Target, an acetyltransferase from Archangiaceae: MGEGAGAAGVDVIIRGARRSDALALYEIMSKPKVIWGTTVMPCTSELTAEKALGEENRHWFIATRARDGHVLGYLYLDWGHGRWRRIASLVMAIHDDAAGQGVGRMLLDKAIHVGFQYLDLQRIELEVYVDNPAAIHLYEKVGFVHEGTKRRNAIRDGVHVDGHMMAILKPLDG

Starting binder, a 79-residue minibinder: MTDREFLEKLLADLEEERRKAKAELEALDDYLDAHPIDQTPDPEKSKELEDIAFQMEIAITIMSFTIRRIKEVLEEEEQ

The predicted pose of the binder on its target:
């Protein structure tokens, strides 16, 4: 169980996703900082969140405020197939009102621990927009390593945005 | 029984076990939703139930990996 106090004194519990989380996930996905800083498409709907919760190749981590269960953020790992079955892509979003309180670090630490220790992953990777220095800094502090930059990776408000590819590897025995 | 027939039976059995586990998790989630942590007389019990749910989700994910691998093996043998 992933319980701990955040840097701002907010007690956070990390749990798995429930079907009832769909509205909270939609609300997070619709916030301006999340839309700007992540690959979440504008006009994301609650139905999109419901479908995401049902994806079979995906494992969720939900961060909640301990005192009342309010959802503060989420992280999911998406698995590859075949040759890539020990590799997961990571997507994380924090509620705009919960930003800067250590929630992202707690989600990352929990997901990496579970992924490497219980889910037999060897590599976790992500993409992050080049103009999101707070996220890049967080990933670097956790141990993600920059592996390359995709030019014109996405279009956001009619403008091309580059994306960094970053990954963390399970430590080798030894 | 052929290797293929054995794998098909193993796949069917494992898919049923996963279905049962998903149904049990859904029931536990419904119970937790009906007993919010800020309204329960026993918050520590609720925390224990959340931990159980978390472990069940890990187990279901592992079942899903195994199911997918068996399906891949069956597909390879068909070629």

The site combines a largely hydrophobic patch (target F61, W79, V114 and L119) with charged surroundings, including target R18, R19, D68 and R85. The binder's second helix lies along the patch, while its first helix and connecting loop meet the polar surface. All mutations are in the binder. Every structure, and every verdict on whether binding rises, falls or holds, is computed rather than measured.

## Trial 1

What does I37→P, in the binder's loop, do to the starting design?

Prediction: The modelled interface improves. Isoleucine lies against target D68, while proline touches both D68 and G69. Its ring restricts the backbone, which may hold the loop in a shape that suits the target's turn. This design becomes the running best.

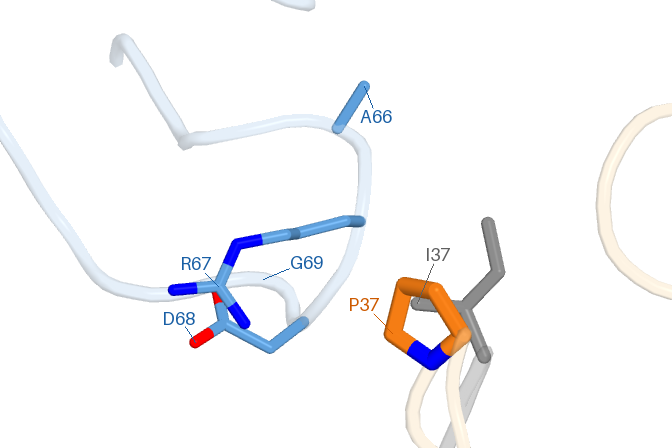
I37→P beside target A66, R67, D68 and G69, with the old side chain gray, the new one orange and target residues blue. Each close-up shows one of several predicted models, with close polar atoms joined by dashes; the text goes by what most predictions agree on, which may be fewer bonds.

## Trial 2

How does the running best respond to E57→Q + S64→T in the second helix?

Prediction: It is more likely to bind, by the model. Q57 keeps glutamate's contact with target G16 and hydrogen-bonds to the target's A17 backbone, as E57 does in the starting model but not after trial 1. Serine only grazes target E56 and W79, whereas threonine, one methyl larger, rests against E56. Either mutation could be responsible, and both are kept.

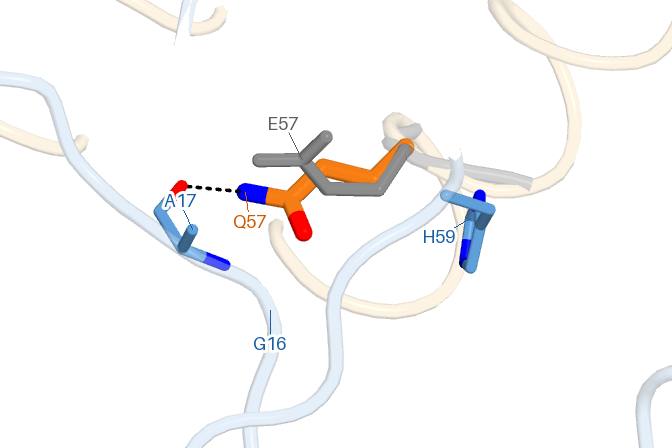
E57→Q with target G16, A17 and H59.

## Trial 3

What follows from K47→H + D51→E + I62→R, all in the second helix?

Prediction: The modelled interface deteriorates. H47 finds target I13, but E51 loses aspartate's hydrogen bond to the target's M1 backbone. R62 trades packing on target L119 for a hydrogen bond to the target's Y118 backbone. A charge beside this hydrophobic patch may be costly, though the three effects cannot be separated. None is kept.

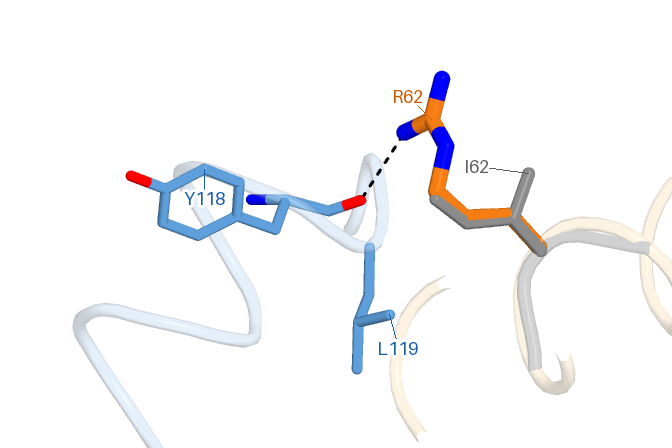
I62→R with target Y118 and L119.

## Trial 4

How does P36→A + D51→F + Q57→L, spanning the loop and second helix, fare?

Prediction: The design is far less likely to bind, by the model, and is dropped. It cannot be placed reliably on the target, so its new contacts are unknown. P36 only brushes target D68, but D51 and Q57 hydrogen-bond to the backbone of target M1 and A17. Phenylalanine and leucine side chains cannot make those bonds, which may contribute.

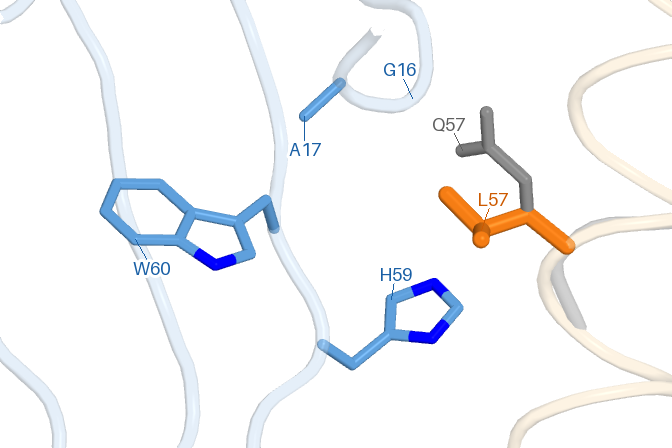
Q57→L with target G16, A17, H59 and W60.

## Trial 5

What happens with F65→M alone, late in the second helix?

Prediction: The modelled interface holds about steady. Phenylalanine sits on target W79, and flexible methionine reaches both W79 and L119. Meanwhile binder I62 leaves target L119, among other shifts, so gains and losses may cancel. The running best keeps F65.

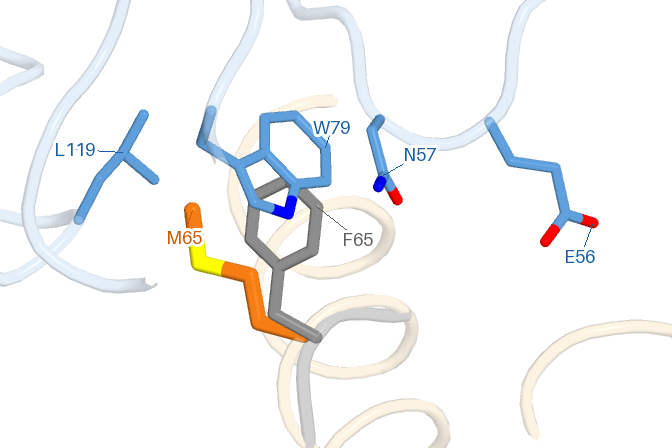
F65→M with target E56, N57, W79 and L119.

## Trial 6

What is the effect of D29→V + D33→E in the first helix, together with F65→Y?

Prediction: By the model, binding becomes less likely. Both aspartates form salt bridges with target R18, and both bridges vanish, although V29 still touches R18 and E33 still hydrogen-bonds to target S20. Y65 stays on target W79 and adds R85. The lost charge pairing is a plausible cause, but tyrosine is not tested alone. The set is discarded.

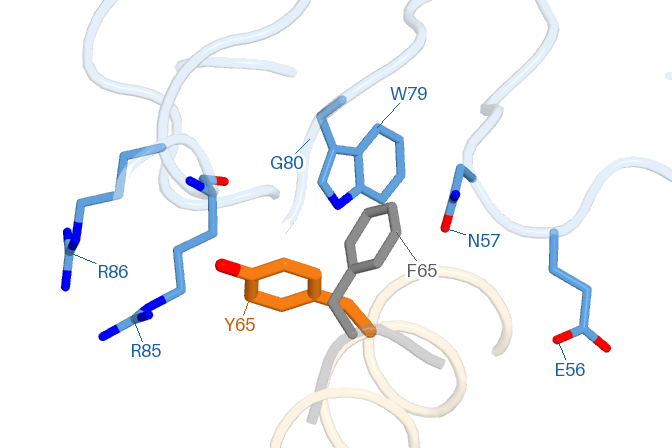
F65→Y with target E56, N57, W79, G80, R85 and R86.

## Trial 7

Does R69→H, near the end of the second helix, make a difference?

Prediction: The modelled interface is essentially unchanged. Arginine puts a positive charge near target R85, while the shorter, mostly neutral histidine scarcely reaches it. Relieving that repulsion apparently counts for little by itself. The running best keeps R69.

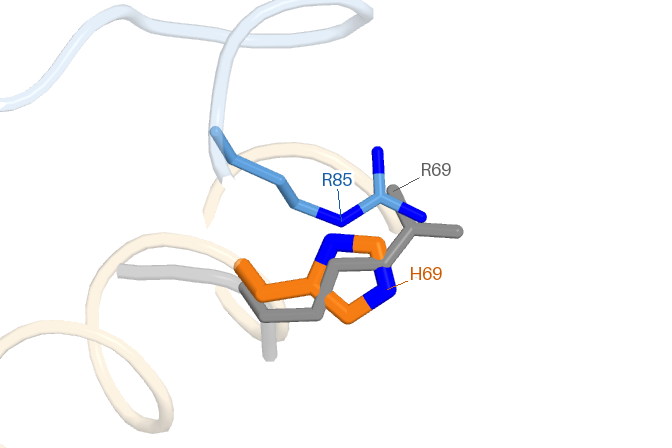
R69→H with target R85.

## Trial 8

What comes of pairing P37→A in the loop with Q57→R in the second helix?

Prediction: The modelled interface deteriorates sharply. Alanine loses proline's hold on target D68 and G69. R57 preserves the contacts with target G16 and A17 but brings positive charge close to target R18, whose salt bridge with binder D29 disappears. A looser loop and charge repulsion may both contribute. Neither mutation is kept.

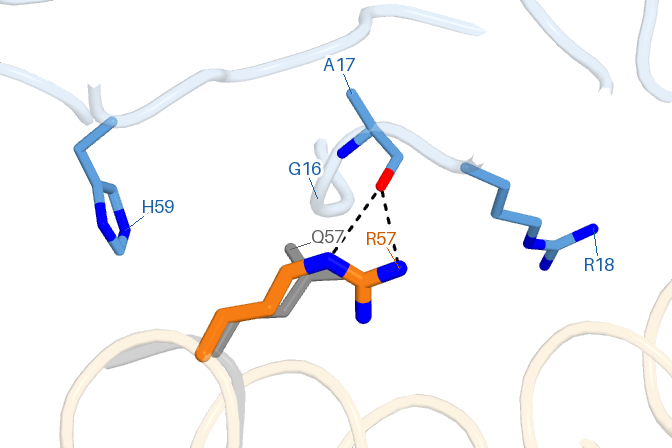
Q57→R with target G16, A17, R18 and H59.

## Trial 9

How does the design take I58→Y, midway along the second helix?

Prediction: It is much less likely to bind, by the model. Isoleucine packs against target V114. Tyrosine instead meets target Y118 and L119 and hydrogen-bonds to the Y118 backbone, while binder F54 loses target M1. The new contacts do not compensate, perhaps because the ring fits poorly where a compact side chain sat. I58 stays.

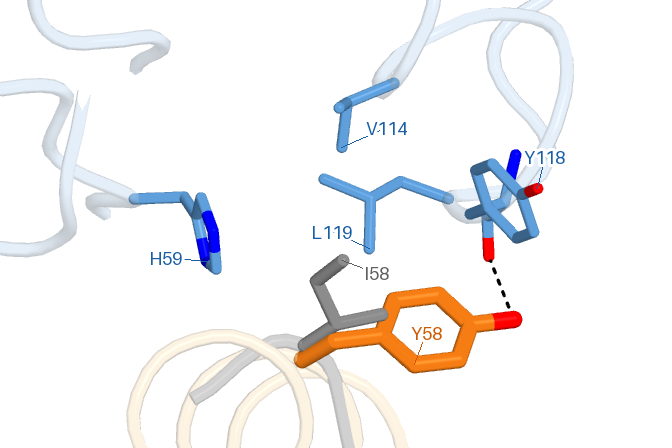
I58→Y with target H59, V114, Y118 and L119.

## Trial 10

What does F65→M + R68→N + R69→H do at the far end of the second helix?

Prediction: The modelled interface improves. M65 spans target W79 and L119, and H69 rests on target R85 without arginine's like charge. N68 keeps the hydrogen bond to target N57 but gives up those to G80 and H81. F65→M and R69→H each change little alone, so the gain may come from R68→N or from the combination, perhaps through less positive charge near target R85. All three enter the running best.

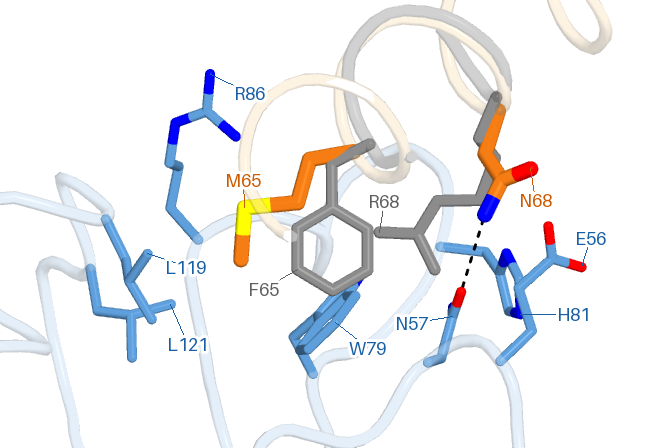
R68→N and F65→M with target E56, N57, W79, H81, R86, L119 and L121.

## Trial 11

How does E26→Q + N68→A, one mutation in each helix, turn out?

Prediction: The design is about as likely to bind as before, by the model. Q26 replaces a salt bridge to target R19 with a hydrogen bond and packing, and A68 loses the hydrogen bond to target N57. Neither original interaction seems essential. The running best is unchanged.

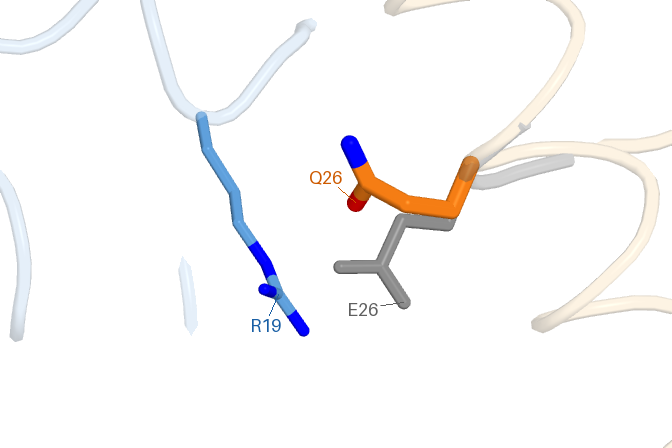
E26→Q with target R19.

## Trial 12

What results from F54→W in the second helix?

Prediction: The modelled interface neither gains nor loses appreciably. Both rings contact target R15, F61, K110 and V114, with tryptophan exchanging target M1 for I14. This pocket appears to accept either aromatic side chain without rewarding extra size. F54 stays.

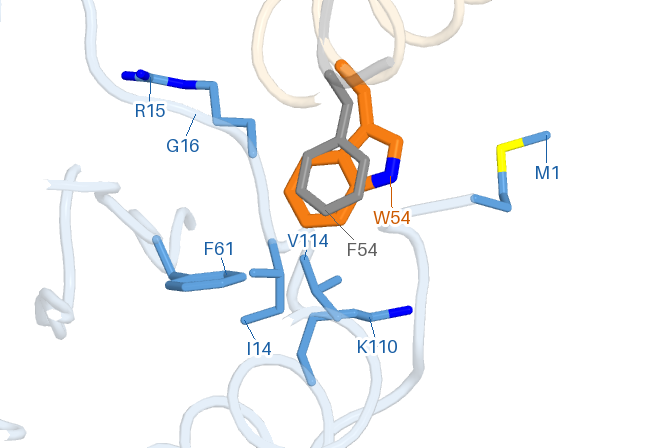
F54→W with target M1, I14, R15, G16, F61, K110 and V114.

## Trial 13

Where does P37→M in the loop, joined by Q55→M in the second helix, lead?

Prediction: The design is less likely to bind, by the model. M37 leaves target D68 and G69 and only skims I13 and A66. Q55 hardly reaches target M1, whereas M55 lies against target Y118, but that new contact seemingly cannot offset the loss at the loop. Both are dropped.

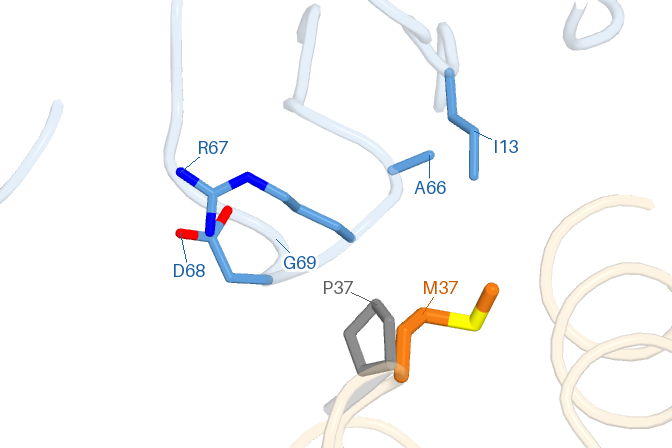
P37→M with target I13, A66, R67, D68 and G69.

## Trial 14

What happens when the second helix carries D51→V + T61→Y?

Prediction: The modelled interface deteriorates severely. V51 loses aspartate's contact with target M1. Threonine hydrogen-bonds to target H59 and nestles against H59, W79 and L119, whereas tyrosine retains only W79. Binder M65 also loses target L119. The ring may be too bulky here, though D51→V could share the blame. Neither is carried forward.

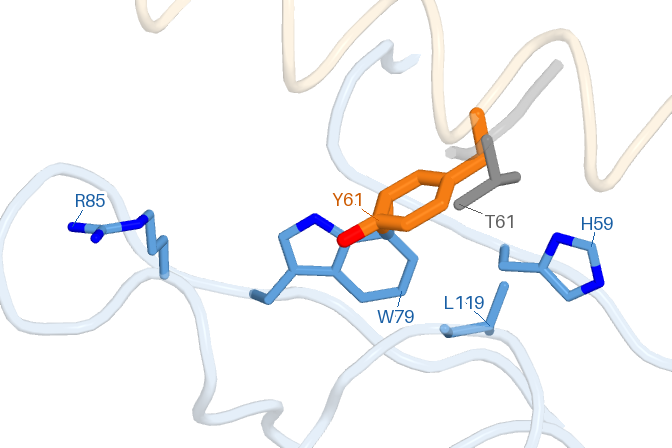
T61→Y with target H59, W79, R85 and L119.

## Trial 15

How does the loop respond to P37→A + D38→E?

Prediction: The modelled interface deteriorates. E38 touches target D68 just as aspartate does, but A37 has no lasting contact in place of proline's with D68 and G69. Losing proline is the likelier cause, consistent with trials 8 and 13. The running best stands.

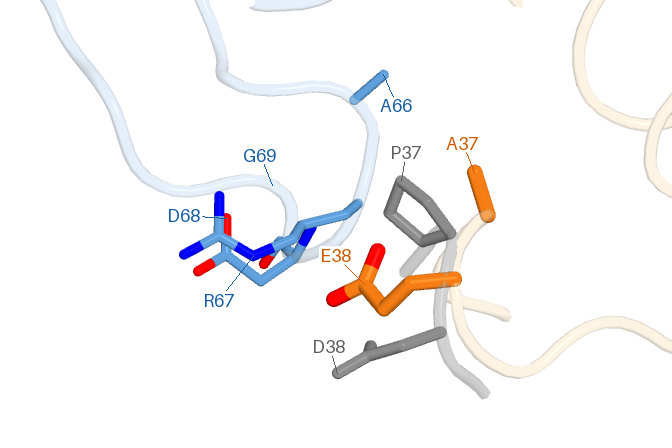
P37→A and D38→E with target A66, R67, D68 and G69.

## What this target wants

The overall best comes from trial 10 and carries I37→P + E57→Q + S64→T + F65→M + R68→N + R69→H. By the model, it is far more likely to bind than the starting design, and its predicted interface is confident.

Final binder: MTDREFLEKLLADLEEERRKAKAELEALDDYLDAHPPDQTPDPEKSKELEDIAFQMQIAITIMTMTINHIKEVLEEEEQ

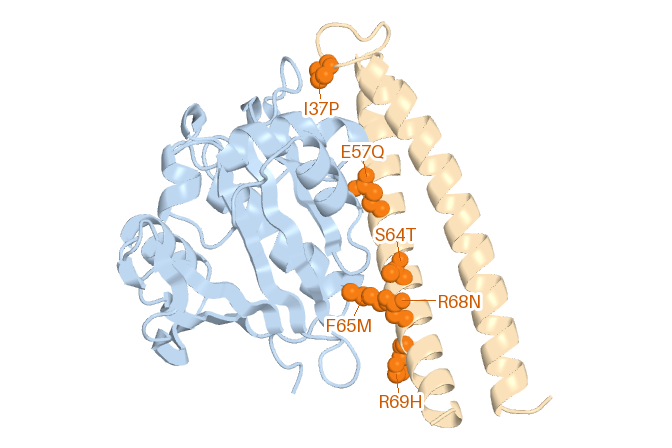
The final complex, with the target pale blue, the binder pale orange and side chains that differ from the start as orange spheres.

At the centre, the predictions favor an aromatic residue at binder position 54, a compact hydrophobic one at 58 against target V114, and a small hydrogen-bonding one at 61 beside target H59. Binder position 65 suits methionine or phenylalanine against target W79.

Around this core, they favor proline at binder position 37 and acidic side chains facing target R18, supplied by binder D29, D33 and E50. Glutamine at 57, threonine at 64, and asparagine and histidine at 68 and 69 are favored as parts of combinations. Binder positions 26 and 68 appear tolerant.

The clearest thing to avoid is tyrosine at binder position 58. On evidence from combined mutations, the predictions also disfavor a large ring at 61, arginine at 57 or 62, replacing P37 or D51, and breaking the salt bridges to target R18.